Reshaping a minibinder's interface with a metal-binding protein

The target is a metal-binding protein with this sequence: MKKTILGFALLTALASAALGGETIEVYKSPDCGCCGKWGEIMKKNGFEIVEHKTNAIIETKNKYGVPLELSSCHTGIVGGYAIEGHVPAEEIKALLAAKPADVVGISVPGMPLGSPGMEQGGIVEDYDVIAFKKDGTSEVFASYKNGKKVK

Its site combines a helical surface, including I58, K61, N62 and L68, with several loop regions: S29 to C32, S71 to C73, G110 to L113, and Q120 to E125.

The starting design is a 77-residue minibinder: DKKLRRYKRIKRKLRRKMMKLFKKAKKEGNYDEEEIKKKMRKIMKEFKKKYGLTDEEMNHVDQPHYYENIMQLYLQQ

Predicted complex (target, then binder):
């Protein structure tokens, strides 16, 4: 009976350690500082972050078919989805909860001032979070005005 | 807000100039990335001087690594 008790205790300990948040694999150029700020915000919102400082970021964008017009400074991979640029944590959580089969990823194109990791001087741009789909089309996933999500 | 509108206008002008550079390079068959990067740095220096921007303020309008990614994606397409 010792083996059953010991095995149960070990499984309980491993299960507790495995209750951490989803892991985002972040691909960034070696010299991208703002990408790190975004990652710290994601950690504060319950994600684990693994950074890949690599020139292979373009390969990752190509693998997921990130459109040029939707491109940003870094690409995160989580739950099989591409997270392009300074995407708010709540939109990543919504994506992972919905698990839409027709979506490849979501993007905040460029580096809008006031997006997560771009909070500089209290200046806030309006921006959309754009879903890009397996069929090559795109649609608005969420919209932000003055730093707040709008319907 | 005057400051936000100023940065957005500068960002828009910078983007247009960078895209003209990449489009011209593609039309001419010039895929020398180091030469294109030199021209990108020159554009950034000219914009900083033209608009009287500090190094910190340049971060508000855009960052060089972003345009390097765009350059690589555009020229590979």
């Amino acid at each position: 009976m010792k083996k059953t008790i010991l095995g149960f205790a070990l499984l309980t300990a491993l299960a507790s350690a495995a209750l951490g948040g989803e892991t985002i694999e972040v691909y960034k150029s070696p010299d991208c500082g703002c990408c790190g700020k975004w990652g710290e915000i994601m950690k504060k919102n319950g994600f684990e972050i693994v950074e890949h400082k690599t020139n292979a970021i373009i390969e990752t964008k190509n693998k997921y078919g990130v459109p040029l017009e939707l491109s940003s400074c870094h690409t995160g991979i989580v739950g099989g989805y591409a997270i392009e640029g300074h995407v708010p944590a709540e939109e990543i959580k919504a994506l992972l909860a919905a698990k839409p089969a027709d979506v490849v990823g979501i993007s905040v194109p460029g580096m809008p001032l006031g997006s997560p990791g771009m909070e500089q001087g209290g200046i806030v741009e309006d921006y959309d979070v754009i879903a890009f789909k397996k069929d090559g089309t795109s649609e608005v996933f969420a919209s932000y005005k003055n730093g707040k999500k709008v319907k | 807000d005057k400051k936000l509108r100023r940065y957005k206008r500068i960002k828009r002008k910078l983007r247009r100039k960078m895209m003209k550079l990449f489009k011209k390079a593609k039309k001419e068959g010039n895929y020398d990335e180091e030469e294109i990067k030199k021209k990108m740095r020159k554009i950034m220096k000219e914009f900083k001087k033209k608009y009287g921007l500090t190094d910190e303020e340049m971060n508000h309008v855009d960052q060089p690594h972003y345009y390097e990614n765009i350059m690589q994606l555009y020229l590979q397409q």

The binder meets the target through its first and third helices. Each variant is compared with the template, meaning the best design so far. All structures and binding effects here are computed, and none comes from an experiment.

H60->L, in the binder's third helix, improves predicted binding. Histidine packs against the target's L113 and Q120 and hydrogen-bonds to Q120. Leucine gives up the bond but keeps the packing, so a nonpolar side chain may be the better neighbour for L113. This variant becomes the template.

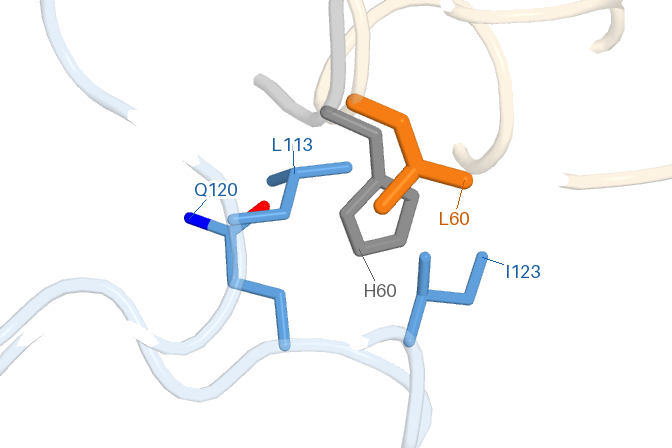
H60->L near the target's L113, Q120 and I123, with the old side chain gray, the new one orange and target residues blue. The close-ups each come from a single predicted structure, whose polar contacts are dashed; the text follows the consensus of the predictions, so the two can differ.

The complex bearing Q76->H, near the binder's C-terminus, is likely looser than with the template. In the template, glutamine hydrogen-bonds to the target's N62, whereas histidine finds no lasting partner. That alone does not establish that the bond matters.

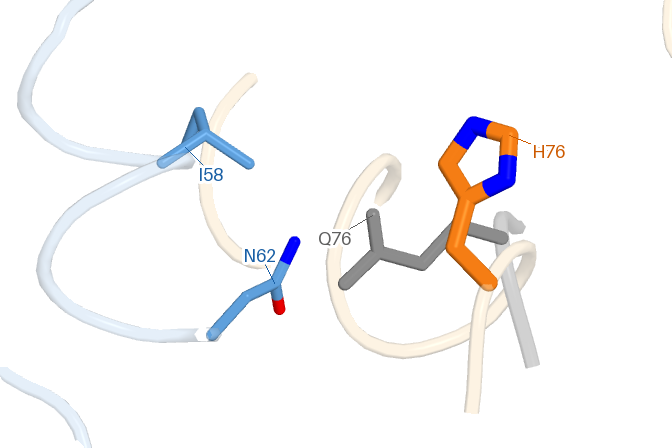
Q76->H beside the target's I58 and N62.

Carrying Q72->F and L73->H, the modelled complex appears far less stable than the template's. Both original residues rest on the target's I58, and L73 also reaches K61 and L68. The variant cannot be placed reliably on the target. A polar ring may suit this largely nonpolar patch poorly, but the effects of the two edits cannot be separated.

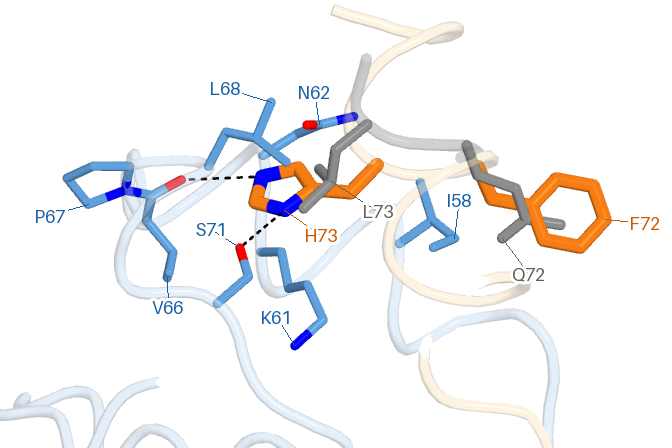
Q72->F and L73->H with target residues including I58, K61 and L68.

The predicted interface after Q76->A is plausibly as stable as before. Alanine cannot hydrogen-bond to the target's N62 and makes no persistent contact. The bond therefore seems dispensable, and histidine's penalty presumably has another cause that the contacts do not reveal.

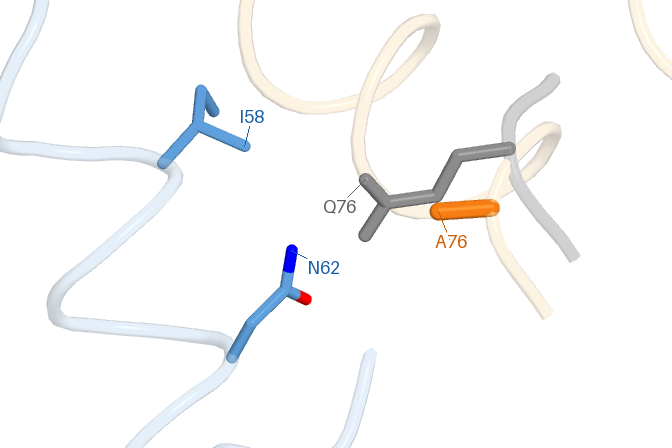
Q76->A beside the target's I58 and N62.

With L73->F in place, predicted binding is much weaker than for the template. Leucine fits among the target's I58, K61 and L68, while the phenylalanine variant has no dependable binding geometry. Both side chains are hydrophobic, which suggests that size and shape matter here too.

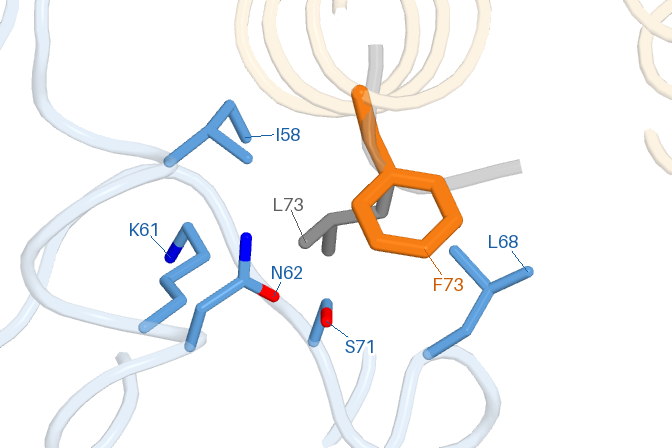
L73->F with the target's I58, K61, N62, L68 and S71.

Should Q76->M be made, recognition of the target is expected to continue essentially unaltered. Methionine trades the hydrogen bond to N62 for packing on the target's I58. Elsewhere, the binder's P64 gains contact with D31 and its Y66 loses contact with G110. The template keeps glutamine.

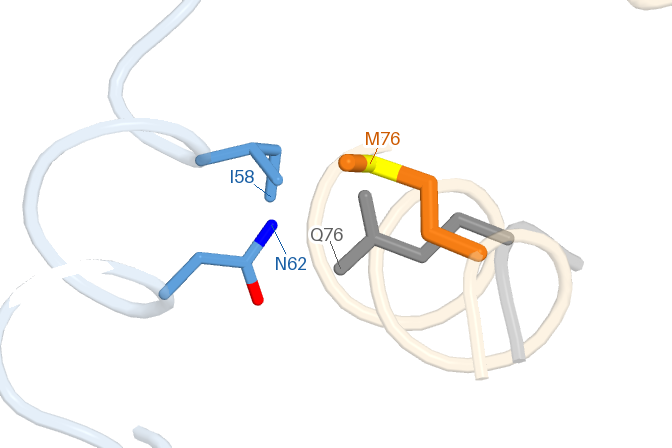
Q76->M beside the target's I58 and N62.

H65->L, in the third helix, weakens predicted binding. Histidine lies against the target's S29, D31 and C32 and hydrogen-bonds to D31. Leucine still touches S29 and C32 but loses D31 altogether. The swap that helps at position 60 thus costs something here, probably because this polar loop favors a hydrogen-bonding partner.

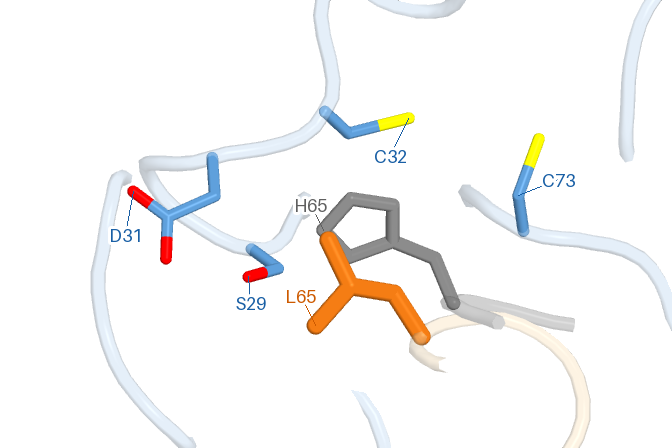
H65->L with the target's S29, D31, C32 and C73.

The complex bearing Y7->R, in the binder's first helix, is likely looser than with the template. Tyrosine packs on the target's I123, while arginine settles against L113 instead. Both partners are nonpolar, and an aromatic ring may cover them better than a flexible, charged chain.

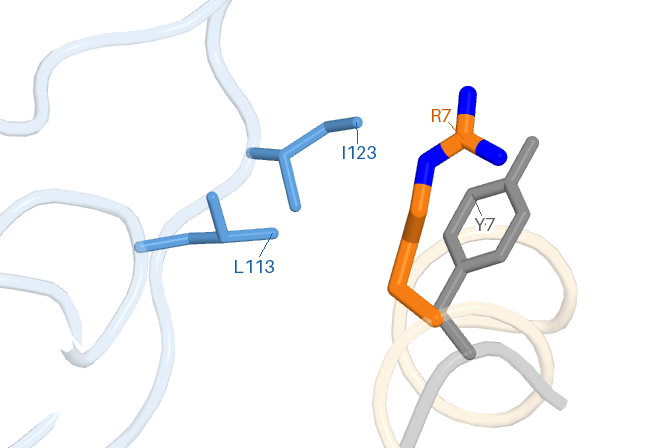
Y7->R near the target's L113 and I123.

Carrying L4->H, the modelled complex appears less stable than the template's. Histidine touches the target's I123 and E125, just as leucine does. Farther away, however, the binder's Y66 loses M111 and its L73 loses L68. An edit in the first helix may therefore disturb how the third sits.

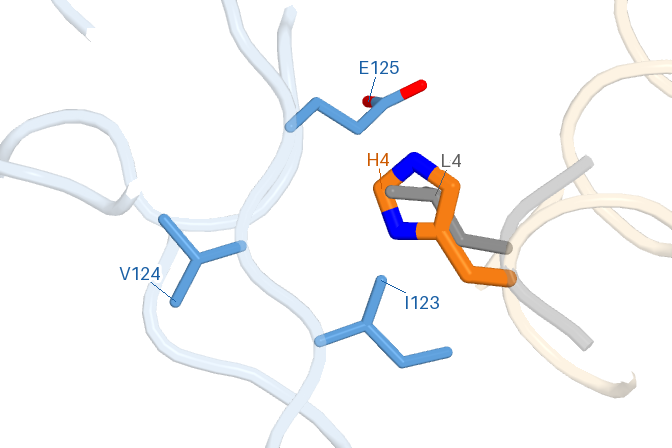
L4->H with the target's I123, V124 and E125.

The predicted interface after K11->H is plausibly far less stable. Lysine reaches from the first helix to form a salt bridge with the target's E125, and with histidine no convincing bound arrangement emerges. Being shorter and mostly uncharged at neutral pH, histidine probably cannot sustain that pairing.

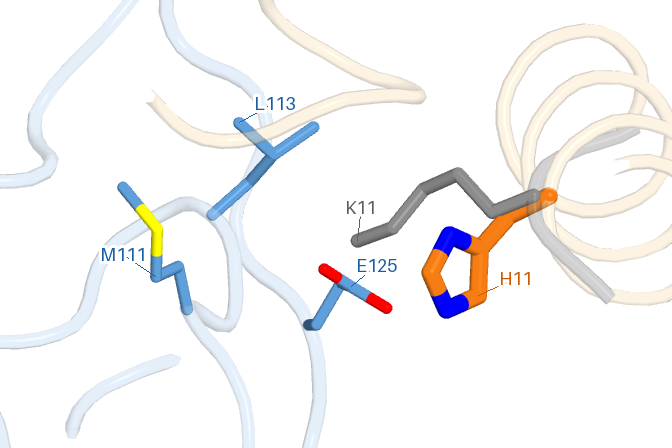
K11->H, laid onto the template's pose, with the target's M111, L113 and E125.

With L73->M in place, predicted binding is weaker than for the template. Methionine keeps leucine's contacts with the target's I58, K61 and L68 and adds S71. Touching more of the surface need not mean fitting it better, and leucine's compact, branched shape may be what this patch prefers.

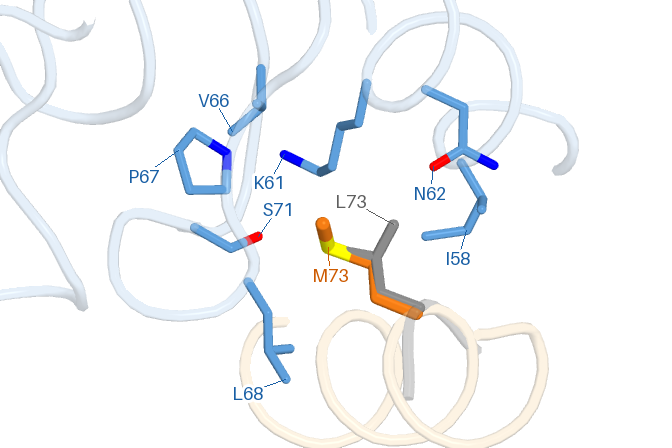
L73->M with target residues including I58, K61, L68 and S71.

Should I70->A be made, recognition of the target is expected to deteriorate sharply. Isoleucine, a turn away from L73, packs on the target's L68. With alanine, the binder's placement becomes uncertain, suggesting that hydrophobic bulk here helps seat the third helix.

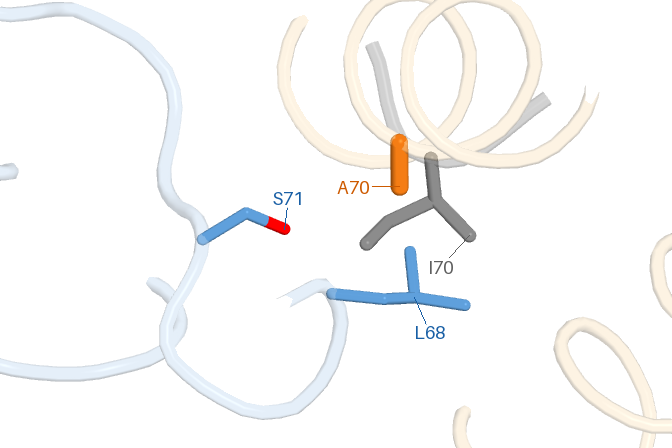
I70->A beside the target's L68 and S71.

N59->Q, in the binder loop before the third helix, has no appreciable effect on predicted binding. Asparagine only grazes the target's Q120, and the longer glutamine holds no contact, so there seems little to lose. The template is unchanged.

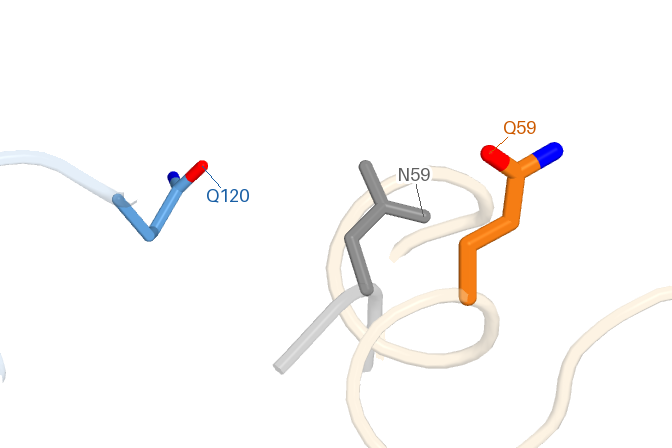
N59->Q near the target's Q120.

The complex bearing Q63->Y and P64->L is likely much tighter than with the template. Tyrosine packs on the target's M111, as glutamine does, while neither proline nor leucine at position 64 stays in touch with the target. Nearby, the binder's D62 now packs on G33 and hydrogen-bonds to the backbone of G33 and C34. Meanwhile, its Y7 loses I123 and its L60 loses L113.

An aromatic ring is a good partner for methionine, and removing proline may let the start of the third helix resettle and bring D62 into place. Either edit or both could be responsible, and both pass into the template.

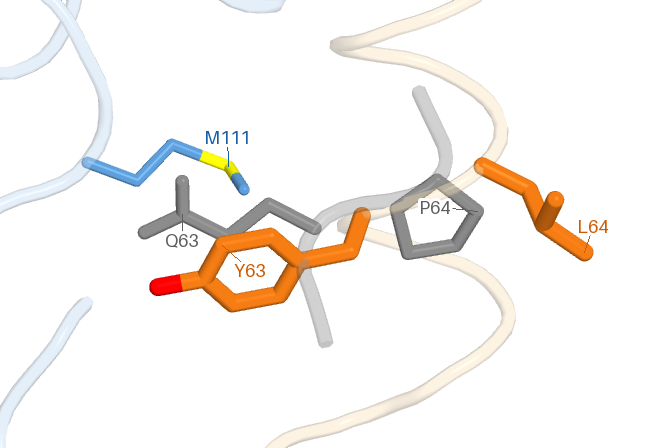
Q63->Y and P64->L with the target's M111.

Carrying K8->Q, in the first helix, the modelled complex appears more stable than the template's. Lysine hardly reaches the target's E125, whereas glutamine hydrogen-bonds to it. Contact with the target's I123 also passes from the binder's L4 to Y7. A well-placed neutral donor seems more useful here than a loosely engaged charge. Q8 joins the template.

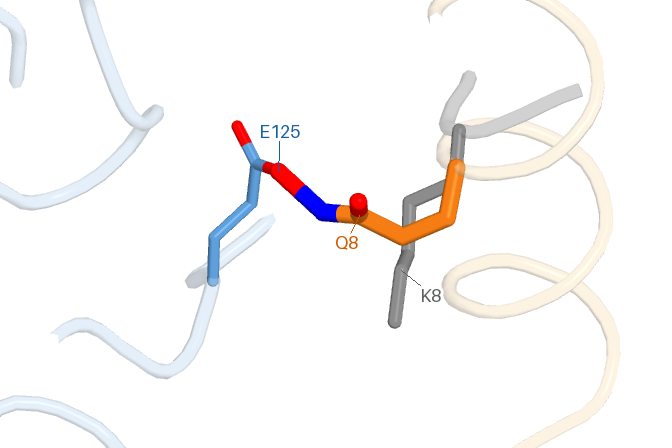
K8->Q beside the target's E125.

The predicted interface after E56->Y, in the binder's loop, is plausibly as stable as before. A backbone hydrogen bond with the target's Q120 survives. The tyrosine adds packing on Q120 and G121 and a backbone-to-backbone bond with G121, and the binder's L4 regains I123. Why these additions bring no clear gain is not apparent, and E56 stays.

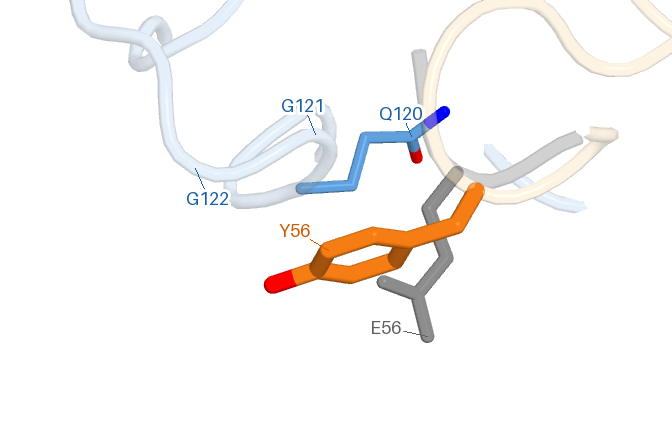
E56->Y with the target's Q120, G121 and G122.

With Q8->K and L73->D in place, predicted binding is much weaker than for the template. Restoring lysine removes the hydrogen bond to the target's E125. Aspartate remains against I58 and L68 but loses K61, despite their opposite charges. The binder's V61, H65 and N69 lose packing on D31, C32 and I58, respectively, although its Y63 gains a hydrogen bond to the backbone of M111. Undoing the gain at position 8 probably explains part of the drop, and a charge against nonpolar side chains plausibly adds to it.

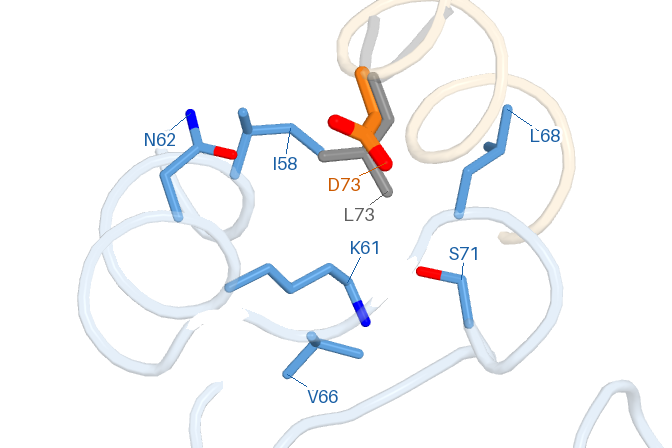
L73->D with target residues including I58, K61 and L68.

The best design overall carries K8->Q, H60->L, Q63->Y and P64->L. It has a confidently modelled interface and is predicted to bind far better than the starting design. Its sequence is: DKKLRRYQRIKRKLRRKMMKLFKKAKKEGNYDEEEIKKKMRKIMKEFKKKYGLTDEEMNLVDYLHYYENIMQLYLQQ

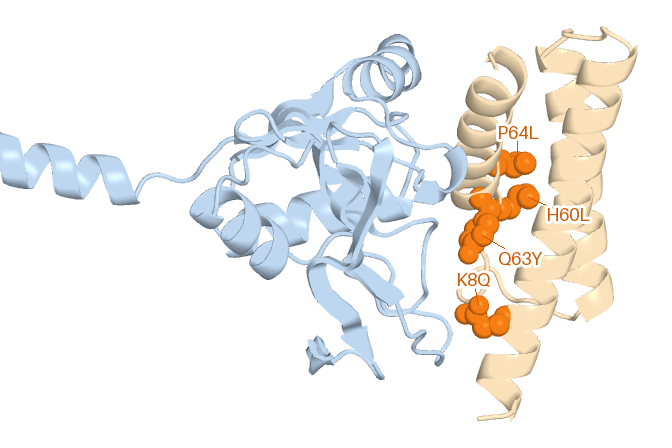
The final complex, with the target pale blue, the binder pale orange and side chains that differ from the start as orange spheres.

For the patch around the target's I58 and L68, the predictions favor branched hydrophobic side chains: leucine at binder position 73, supported by isoleucine at 70, although I70 is not among the final model's contacts. At the target's E125, they favor a salt bridge from K11 and a hydrogen bond from Q8, with leucine at 4 and tyrosine at 7 alongside.

Between these regions, the predictions favor a hydrogen-bonding histidine at binder position 65, facing the target's S29 and D31, and the Y63 and L64 pair, which comes with D62 bonding to the backbone of G33 and C34. Leucine is preferred to histidine at 60, though its contacts do not persist in the final model. Positions 56, 59 and 76 show some freedom.

The predictions argue against replacing L73, even with phenylalanine or methionine, shrinking I70, removing the charge at 11 or the polar group at 65, and placing arginine at 7 or histidine at 4 or 76.